# Side-chain replacements in a nanobody directed at an addiction module antitoxin

The target, an addiction module antitoxin (possibly one domain of it): MESMKLLKTLMSIKRLCVKYEIRVLKEYKKNYKKLTLKEKDLVDEIVYRLSNNETLERKYKDHKLKGEFKELRECHVKPDLLLIYQKQDDKLILTCINIGSHSELF

The starting nanobody: EVQLVESGGGLVQPGGSLTLSCAASGFLFRRIPLAWYRQAPGKKRELVAGITLGGSTNYMDSVKGRFTISRDNAKNSVYLQMNSLRAEDTAVYYCAAQRLLDFDTIYWGQGTLVTVSS

Co-folded model of the target and the binder:
């Protein structure tokens, strides 16, 4: 109970840092915990920029997925570290779906 | 490794001032929201002040106008300037951080004791 109230308070401060509310799915959370501290810093930076409606540089290869995943986007945090996310402009929500190498995700 | 180290606590008379500092390492500091919490004897830990990545601040009502949170990204540090201290401000003060994308883990410092007494 106490820890959950403290977590919610910090989450409120985090919400004030961004234009889009950031949400994360279970698979993203599991794989994020496996990342190195440097990789976590890189992902945090990219998601911060996306959640503030920034356009990423060409090297990140941010693009819409095709086919059955056409509601989702992918960007390359590193050449072989991919973020799968959904950005809902009408709701101001950015959802981190998954993170990992190409082979781990596809 | 993530570390937060508080300093600046001590004994001070009512009406006095103290500045608390928290030095952080092990993450990209400029992208980390930070907060000061406190825990008085026999009470639950409570938020005192928070600061966003862009420097916007939030305070509990009882400290507004008396306390100021600030950050220095070049020094990886967060500060709490405490003025007009009262006996009820007596507590262990904790620096806290949470990665933007880590919804499960809060990083805590060891705490620094502030005692406000005549």
């Amino acid at each position: 109970m106490e820890s959950m109230k403290l977590l919610k308070t910090l989450m409120s401060i985090k919400r004030l840092c961004v234009k889009y509310e950031i949400r994360v799915l279970k698979e993203y959370k599991k794989n994020y915990k496996k990342l190195t501290l440097k990789e976590k810093d890189l992902v945090d930076e990219i998601v911060y920029r996306l959640s503030n409606n920034e356009t990423l540089e060409r090297k990140y290869k941010d693009h819409k997925l095709k086919g059955e995943f056409k509601e989702l986007r992918e960007c390359h945090v590193k050449p072989d570290l991919l973020l799968i996310y959904q950005k809902q402009d009408d709701k101001l929500i950015l959802t981190c779906i998954n993170i990992g190498s190409h082979s781990e995700l596809f | 490794e993530v570390q937060l180290v508080e300093s600046g606590g001590g004994l001070v008379q009512p009406g006095g001032s103290l500045t608390l500092s928290c030095a952080a390492s092990g993450f990209l500091f400029r992208r980390i929201p930070l907060a000061w919490y406190r825990q008085a004897p026999g009470k639950k830990r409570e938020l005192v002040a928070g600061i966003t990545l862009g420097g916007s601040t939030n305070y509990m009502d009882s400290v507004k106008g008396r306390f100021t949170i600030s950050r220095d990204n070049a020094k990886n540090s967060v500060y709490l300037q405490m003025n007009s201290l009262r006996a009820e401000d007596t507590a262990v003060y904790y620096c806290a951080a949470q990665r933007l994308l880590d919804f499960d883990t809060i990083y805590w410092g060891q705490g620094t004791l502030v005692t406000v007494s005549s």

With each chain numbered sequentially, the site comprised a largely nonpolar helix and loop from target L6 to C17, strand residues I22 and V24, and a helical surface bearing K29, K33, K40, D41, D44, E45 and Y48. The nanobody's CDR1 faced the acidic residues, CDR2 met target L16 and C17, CDR3 spanned much of the site, and the framework lay against the first helix. Every effect on binding described here was a computational judgement of a predicted structure, and neither structures nor outcomes were measured. At each step, replacements were made in the best nanobody so far, the running best, and judged against it.

## Step 1: N58T, Q98R and L100F

Nanobody N58 had no stable partner, Q98 grazed target L7, L10, M11 and K14, and L100 lay against target I22 and Y48 while its backbone hydrogen-bonded to K14. Together, N58T, Q98R and L100F were predicted to impair binding.

T58 reached target I13, R98 met L10, M11 and K14, and F100 added D44. Nanobody positions 99 and 100 lost their backbone bonds to target K14, which, with the arginine's positive charge near that lysine, may have outweighed the added packing.

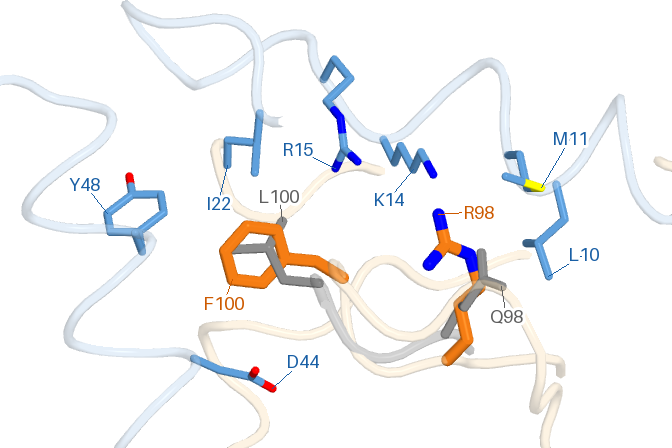
L100F and Q98R (old side chains gray, new ones orange) are shown with target L10, M11, K14, R15, I22, D44 and Y48 (blue). Only one of the repeated predictions is pictured each time, with dashes for its possible hydrogen bonds; the text goes by what most predictions agree on, which may be fewer bonds.

## Step 2: G26L and T52S

G26L replaced a CDR1 glycine that brushed target L37, and T52S a CDR2 threonine resting on target L16 and C17. The pair was predicted to diminish binding.

L26 only skimmed target D41, while S52 kept L16 but lost C17. CDR1 also lost a backbone hydrogen bond to target D41 and a salt bridge to E45, so the leucine apparently offered little compensation.

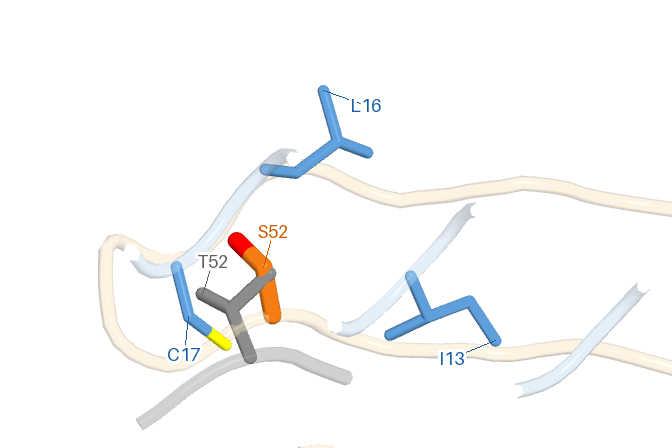
T52S is shown with target I13, L16 and C17.

## Step 3: Q98R and L100F

Q98R and L100F recurred without N58T, replacing the glutamine near target L10 and M11 and the leucine against target I22 and Y48. They were predicted to impair binding.

R98 contacted target L10 and M11, and F100 spread across L16, I22, D44, V47 and Y48 but lost the backbone bond to K14. CDR2 gave up contacts with target L16 and C17, suggesting that CDR3 gained at its neighbour's expense.

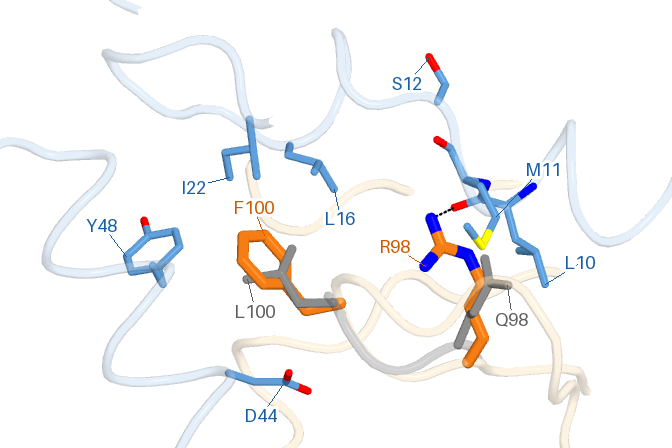
L100F and Q98R are shown with target L10, M11, S12, L16, I22, D44 and Y48.

## Step 4: L53I, Q98L and L101Y

Nanobody L53 touched target C17 and Y48, Q98 was loosely engaged, and L101 sat among target I22, Y32, V43, D44 and V47. Combining L53I, Q98L and L101Y was predicted to impair binding severely.

The variant could not be placed reliably on the target. Tyrosine may have been too large for the enclosed space at position 101, although that replacement was not isolated.

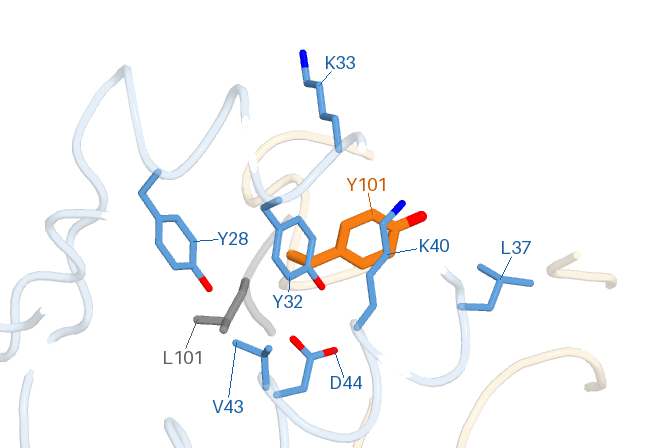
L101Y, laid onto the earlier design's pose, is shown with target Y28, Y32, K33, L37, K40, V43 and D44.

## Step 5: R31Y and F103S

R31Y replaced an arginine that paired with target E45 and leaned on Y48, while F103S replaced a ring covering target M11, I22 and V24. These replacements were predicted to diminish binding greatly.

No dependable model of the complex emerged. Losing the charge pair, the hydrophobic cover or both could account for the result.

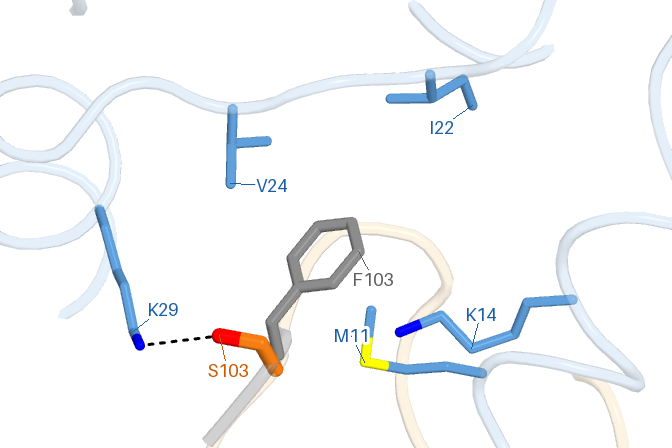
F103S is shown with target M11, K14, I22, V24 and K29.

## Step 6: R31V, Q98S and I106W

R31V, Q98S and I106W altered the partner of target E45, the loosely held glutamine, and an isoleucine against target L6, L7 and L10. The combination was predicted to impair binding.

V31 touched target E45 without a salt bridge, S98 hydrogen-bonded to K14, and W106 kept L7 and L10 but lost L6. Nanobody L100 also lost its bond to target K14, and the serine's new bond probably could not offset these losses.

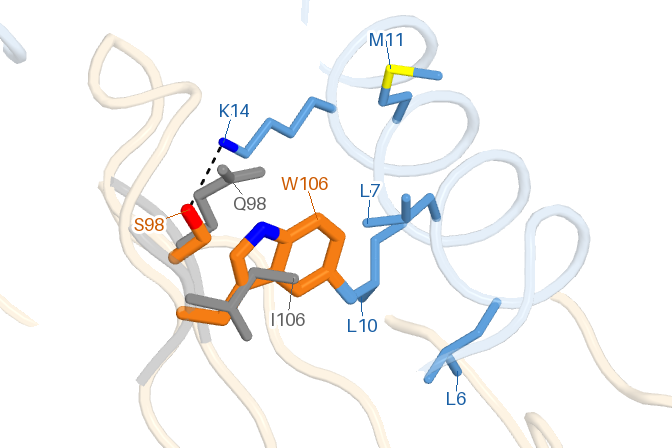
I106W and Q98S are shown with target L6, L7, L10, M11 and K14.

## Step 7: D102I and F103V

In CDR3, D102 made a backbone hydrogen bond to target K14, and F103 covered target M11, I22 and V24. D102I with F103V was predicted to diminish binding sharply.

The variant's position was too uncertain to assign contacts. As in step 5, a smaller residue at position 103 accompanied a large loss, suggesting a need for the ring, though neither step changed it alone.

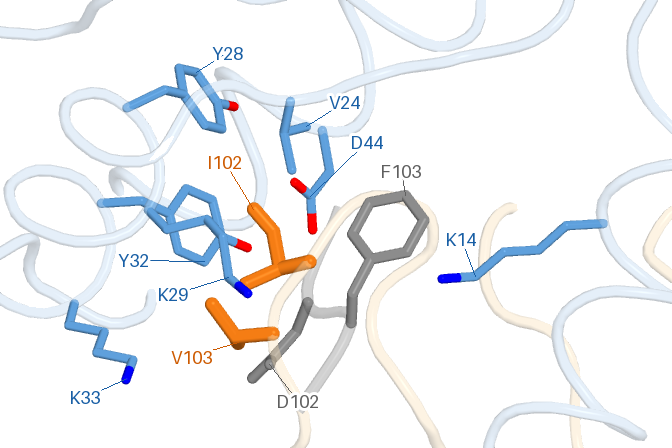
F103V and D102I are shown with target K14, V24, Y28, K29, Y32, K33 and D44.

## Step 8: L28N and N58T

L28N replaced a CDR1 leucine that touched target D41 and bonded to it through the backbone, and N58T replaced an unengaged CDR2 asparagine. This pair was predicted to improve binding, and both were carried into the new running best.

N28 preserved both interactions with target D41, and T58 settled against I13. Nanobody D102 gained target Y32, while R30 lost its salt bridge to E45. An amide plausibly suited the acidic surface better than leucine, and threonine offered a methyl group to the isoleucine, but their contributions could not be separated.

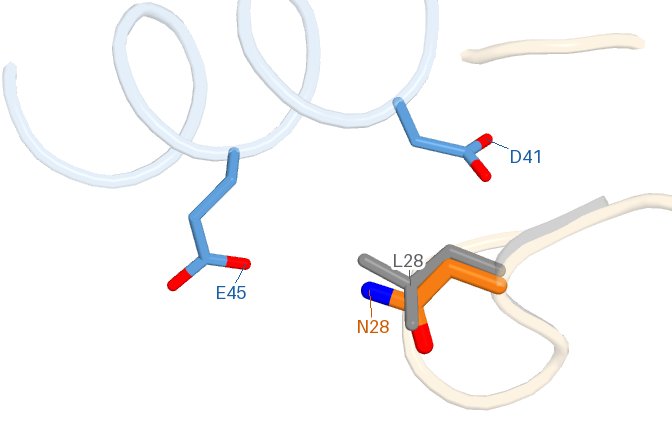
L28N is shown with target D41 and E45.

## Step 9: G50I and L53V

In CDR2, G50 scarcely reached target I13, and L53 rested on target C17 and Y48. G50I and L53V were predicted to impair binding.

I50 engaged target I13 and V53 retained both partners, but nanobody P33 lost target K14 and Y37 lost its hydrogen bond to the target L6 backbone. Added bulk at position 50 may have disturbed these neighbours.

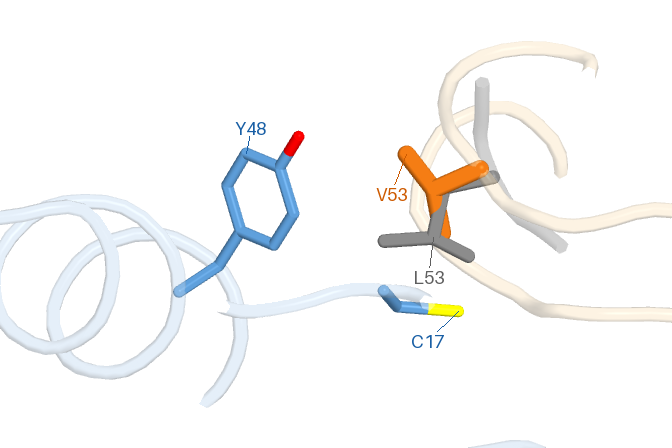
L53V is shown with target C17 and Y48.

## Step 10: P33F and T52S

P33F replaced a CDR1 proline against target K14, and T52S the threonine on target L16 and C17. Binding was predicted to remain about the same, and the running best was retained.

F33 reached target I13, K14 and C17, whereas S52 made only glancing contact and nanobody N28 lost its backbone bond to target D41. The gains and losses appeared to cancel.

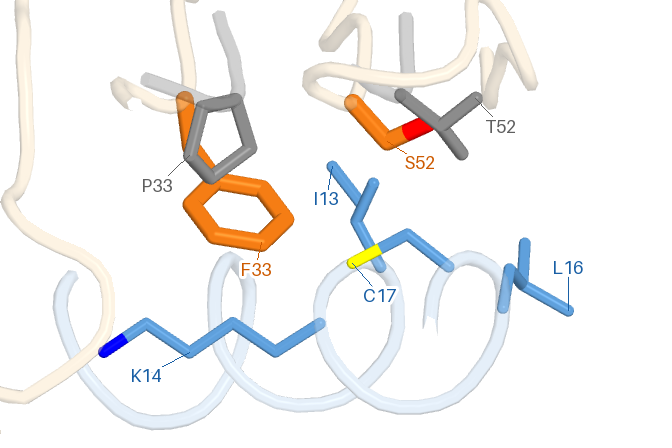
P33F and T52S are shown with target I13, K14, L16 and C17.

## Step 11: L100F and L101F

Nanobody L100 contacted target K14, I22 and Y48, and L101 nestled among target I22, Y28, Y32, V43, D44 and V47. Together, L100F and L101F were predicted to impair binding greatly.

F100 exchanged target I22 for C17 and V18, while F101 left Y28, Y32 and V43 and gained Y48. Taken with step 4, this suggested that the pocket around position 101 accommodated aromatic rings poorly.

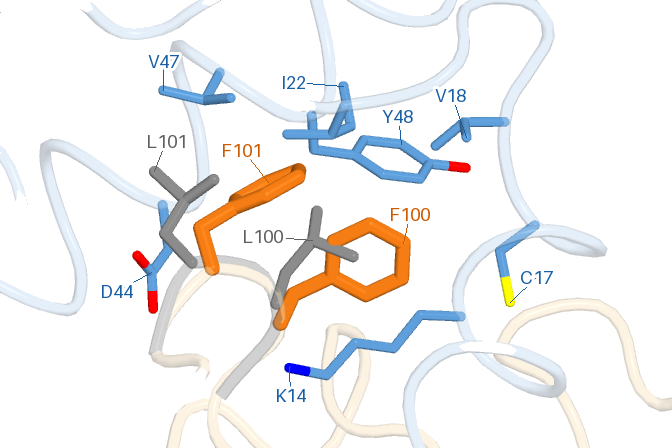
L101F and L100F are shown with target K14, C17, V18, I22, D44, V47 and Y48.

## Step 12: G50K and T52S

G50K and T52S changed the glycine near target I13 and the threonine against target L16 and C17. They were predicted to diminish binding.

K50 lay along target T9 and I13 and bonded to the T9 backbone, while S52 largely disengaged. Nanobody Y37 lost its bond to target L6, as in step 9, and D102 lost its bond to K14. Crowding at position 50 was again a plausible cause.

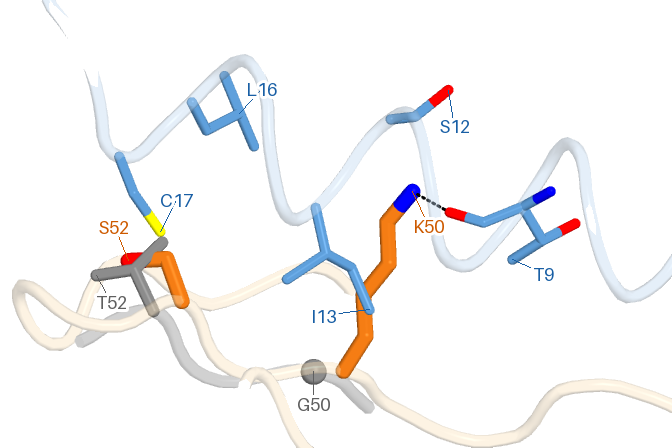
T52S and G50K are shown with target T9, S12, I13, L16 and C17.

## Step 13: R31N, G50N and D104E

Nanobody R31 paired with target E45, G50 lay near target I13, and D104 formed salt bridges with target K29 and K33. R31N, G50N and D104E were jointly predicted to diminish binding severely.

No trustworthy arrangement was obtained, so contacts could not explain the result. Charge loss at position 31, bulk at 50 and a longer acid at 104 all remained possible causes.

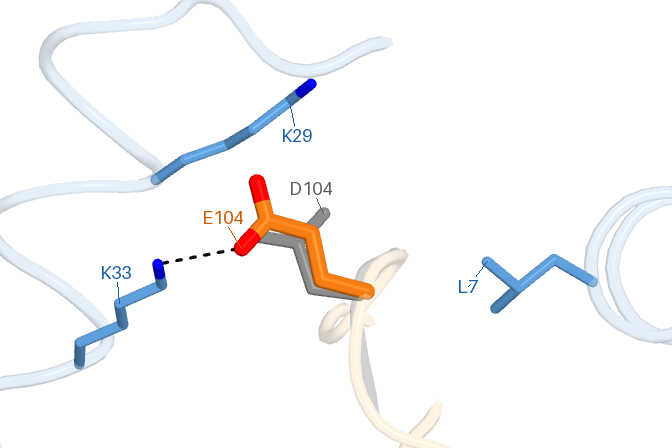
D104E is shown with target L7, K29 and K33.

## Step 14: R31V and L100F

R31V replaced the arginine beside target E45 and Y48, and L100F the leucine against target K14, I22 and Y48. The two were predicted to impair binding.

F100 kept the backbone bond to target K14 and touched V18, I22, D44, V47 and Y48. V31 met target E45 but could not pair with its charge, a loss that the ring's broader contact perhaps failed to repay.

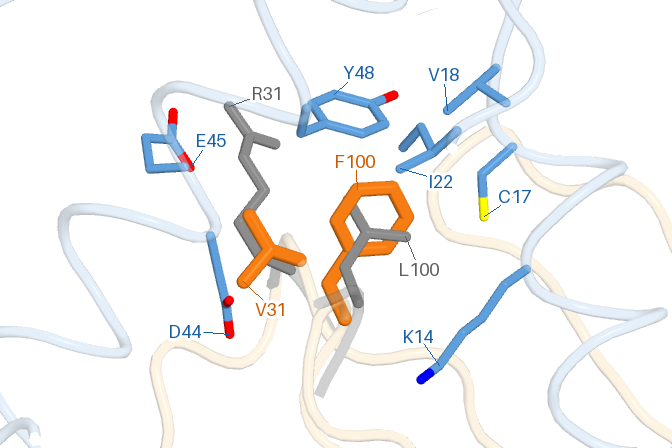
L100F and R31V are shown with target K14, C17, V18, I22, D44, E45 and Y48.

## Step 15: P33F, T52S and L100F

P33F, T52S and L100F replaced the proline on target K14, the threonine on L16 and C17, and the leucine on K14, I22 and Y48. This combination was predicted to boost binding and became the running best.

The nanobody shifted on the target. F33 now lay among target L7, L10, M11 and L16, S52 bonded to the R15 backbone, and F100 contacted I22, D44 and Y48. Nanobody N28 gained a hydrogen bond to target E45, while Y37 left L6. Only L100F distinguished this variant from that of step 10, so it helped in this background, possibly by favoring an orientation that gave F33 a hydrophobic seat.

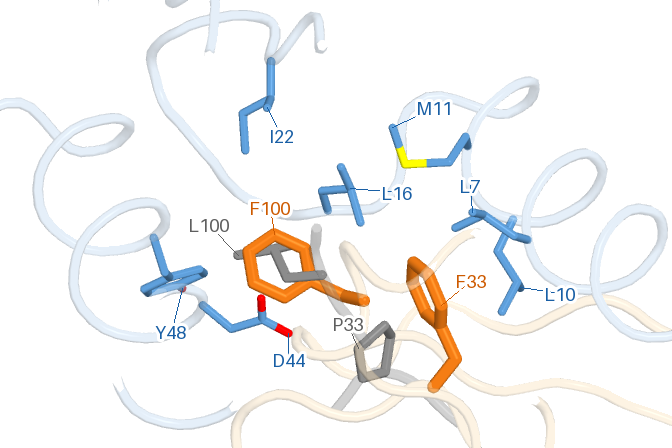
L100F and P33F are shown with target L7, L10, M11, L16, I22, D44 and Y48.

## Step 16: G54D and Q98R

Nanobody G54 now grazed target R15, L16 and C17, and Q98 brushed target S3, L6 and L7. G54D and Q98R were predicted to improve binding, and both joined the running best.

D54 touched target C17 and bonded to its backbone, while R98 lay along L7 and L10 and bonded to the M11 backbone. Nanobody Y37 regained its bond to target L6. These hydrogen bonds probably helped secure the shifted arrangement, though neither replacement was tested alone.

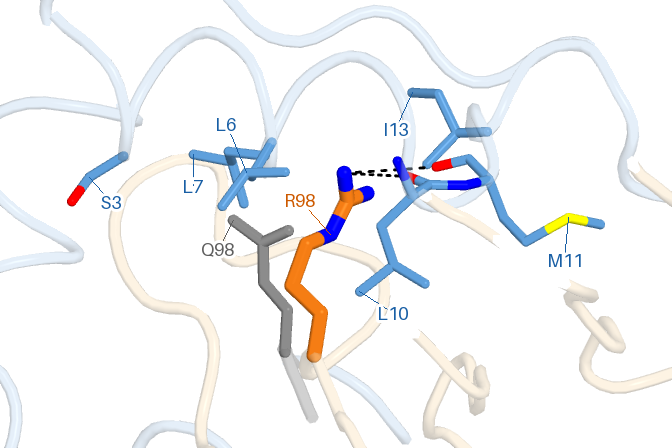
Q98R is shown with target S3, L6, L7, L10, M11 and I13.

## The resulting design and the target's preferences

The overall best design: EVQLVESGGGLVQPGGSLTLSCAASGFNFRRIFLAWYRQAPGKKRELVAGISLDGSTTYMDSVKGRFTISRDNAKNSVYLQMNSLRAEDTAVYYCAARRFLDFDTIYWGQGTLVTVSS

It carried L28N, P33F, T52S, G54D, N58T, Q98R and L100F, which together were predicted to improve binding greatly over the start, with a confidently modelled interface.

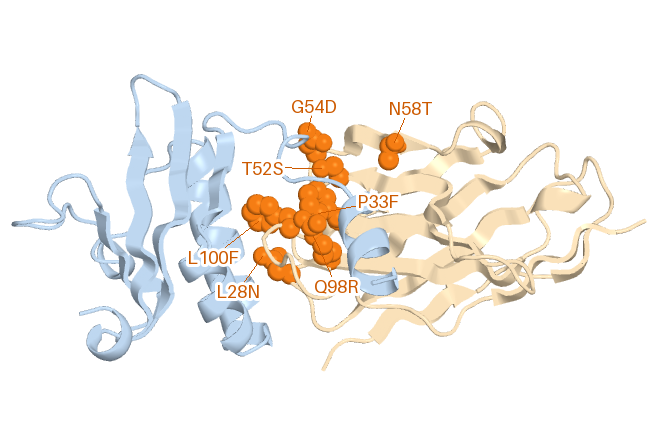
The whole final complex is shown with the target pale blue, the nanobody pale orange and the side chains that differ from the start as orange spheres.

The predictions favored a hydrophobic CDR3 core: F100 against target L16, I22 and Y48, L101 against I13 and V47, and F103 against I13 and V24. Nanobody F33, Y37, I106 and W108 covered the target's nonpolar first helix and adjoining loop. Around this core, they favored complementary polar groups, with nanobody N28, R31 and R99 facing target D41 and E45, and nanobody D102 and D104 facing target K40 and K33. Nanobody D54 and R98 supplied hydrogen bonds to the target backbone, and T58 added packing against target M11.

The predictions disfavored variants with an aromatic residue at nanobody position 101, a small one at 103, a larger residue than glycine at 50, or no arginine at 31, although each pattern came from combined replacements. They also favored choosing side chains in combination: F100 was accepted only alongside F33 and S52, and R98 only with D54 after the nanobody had shifted.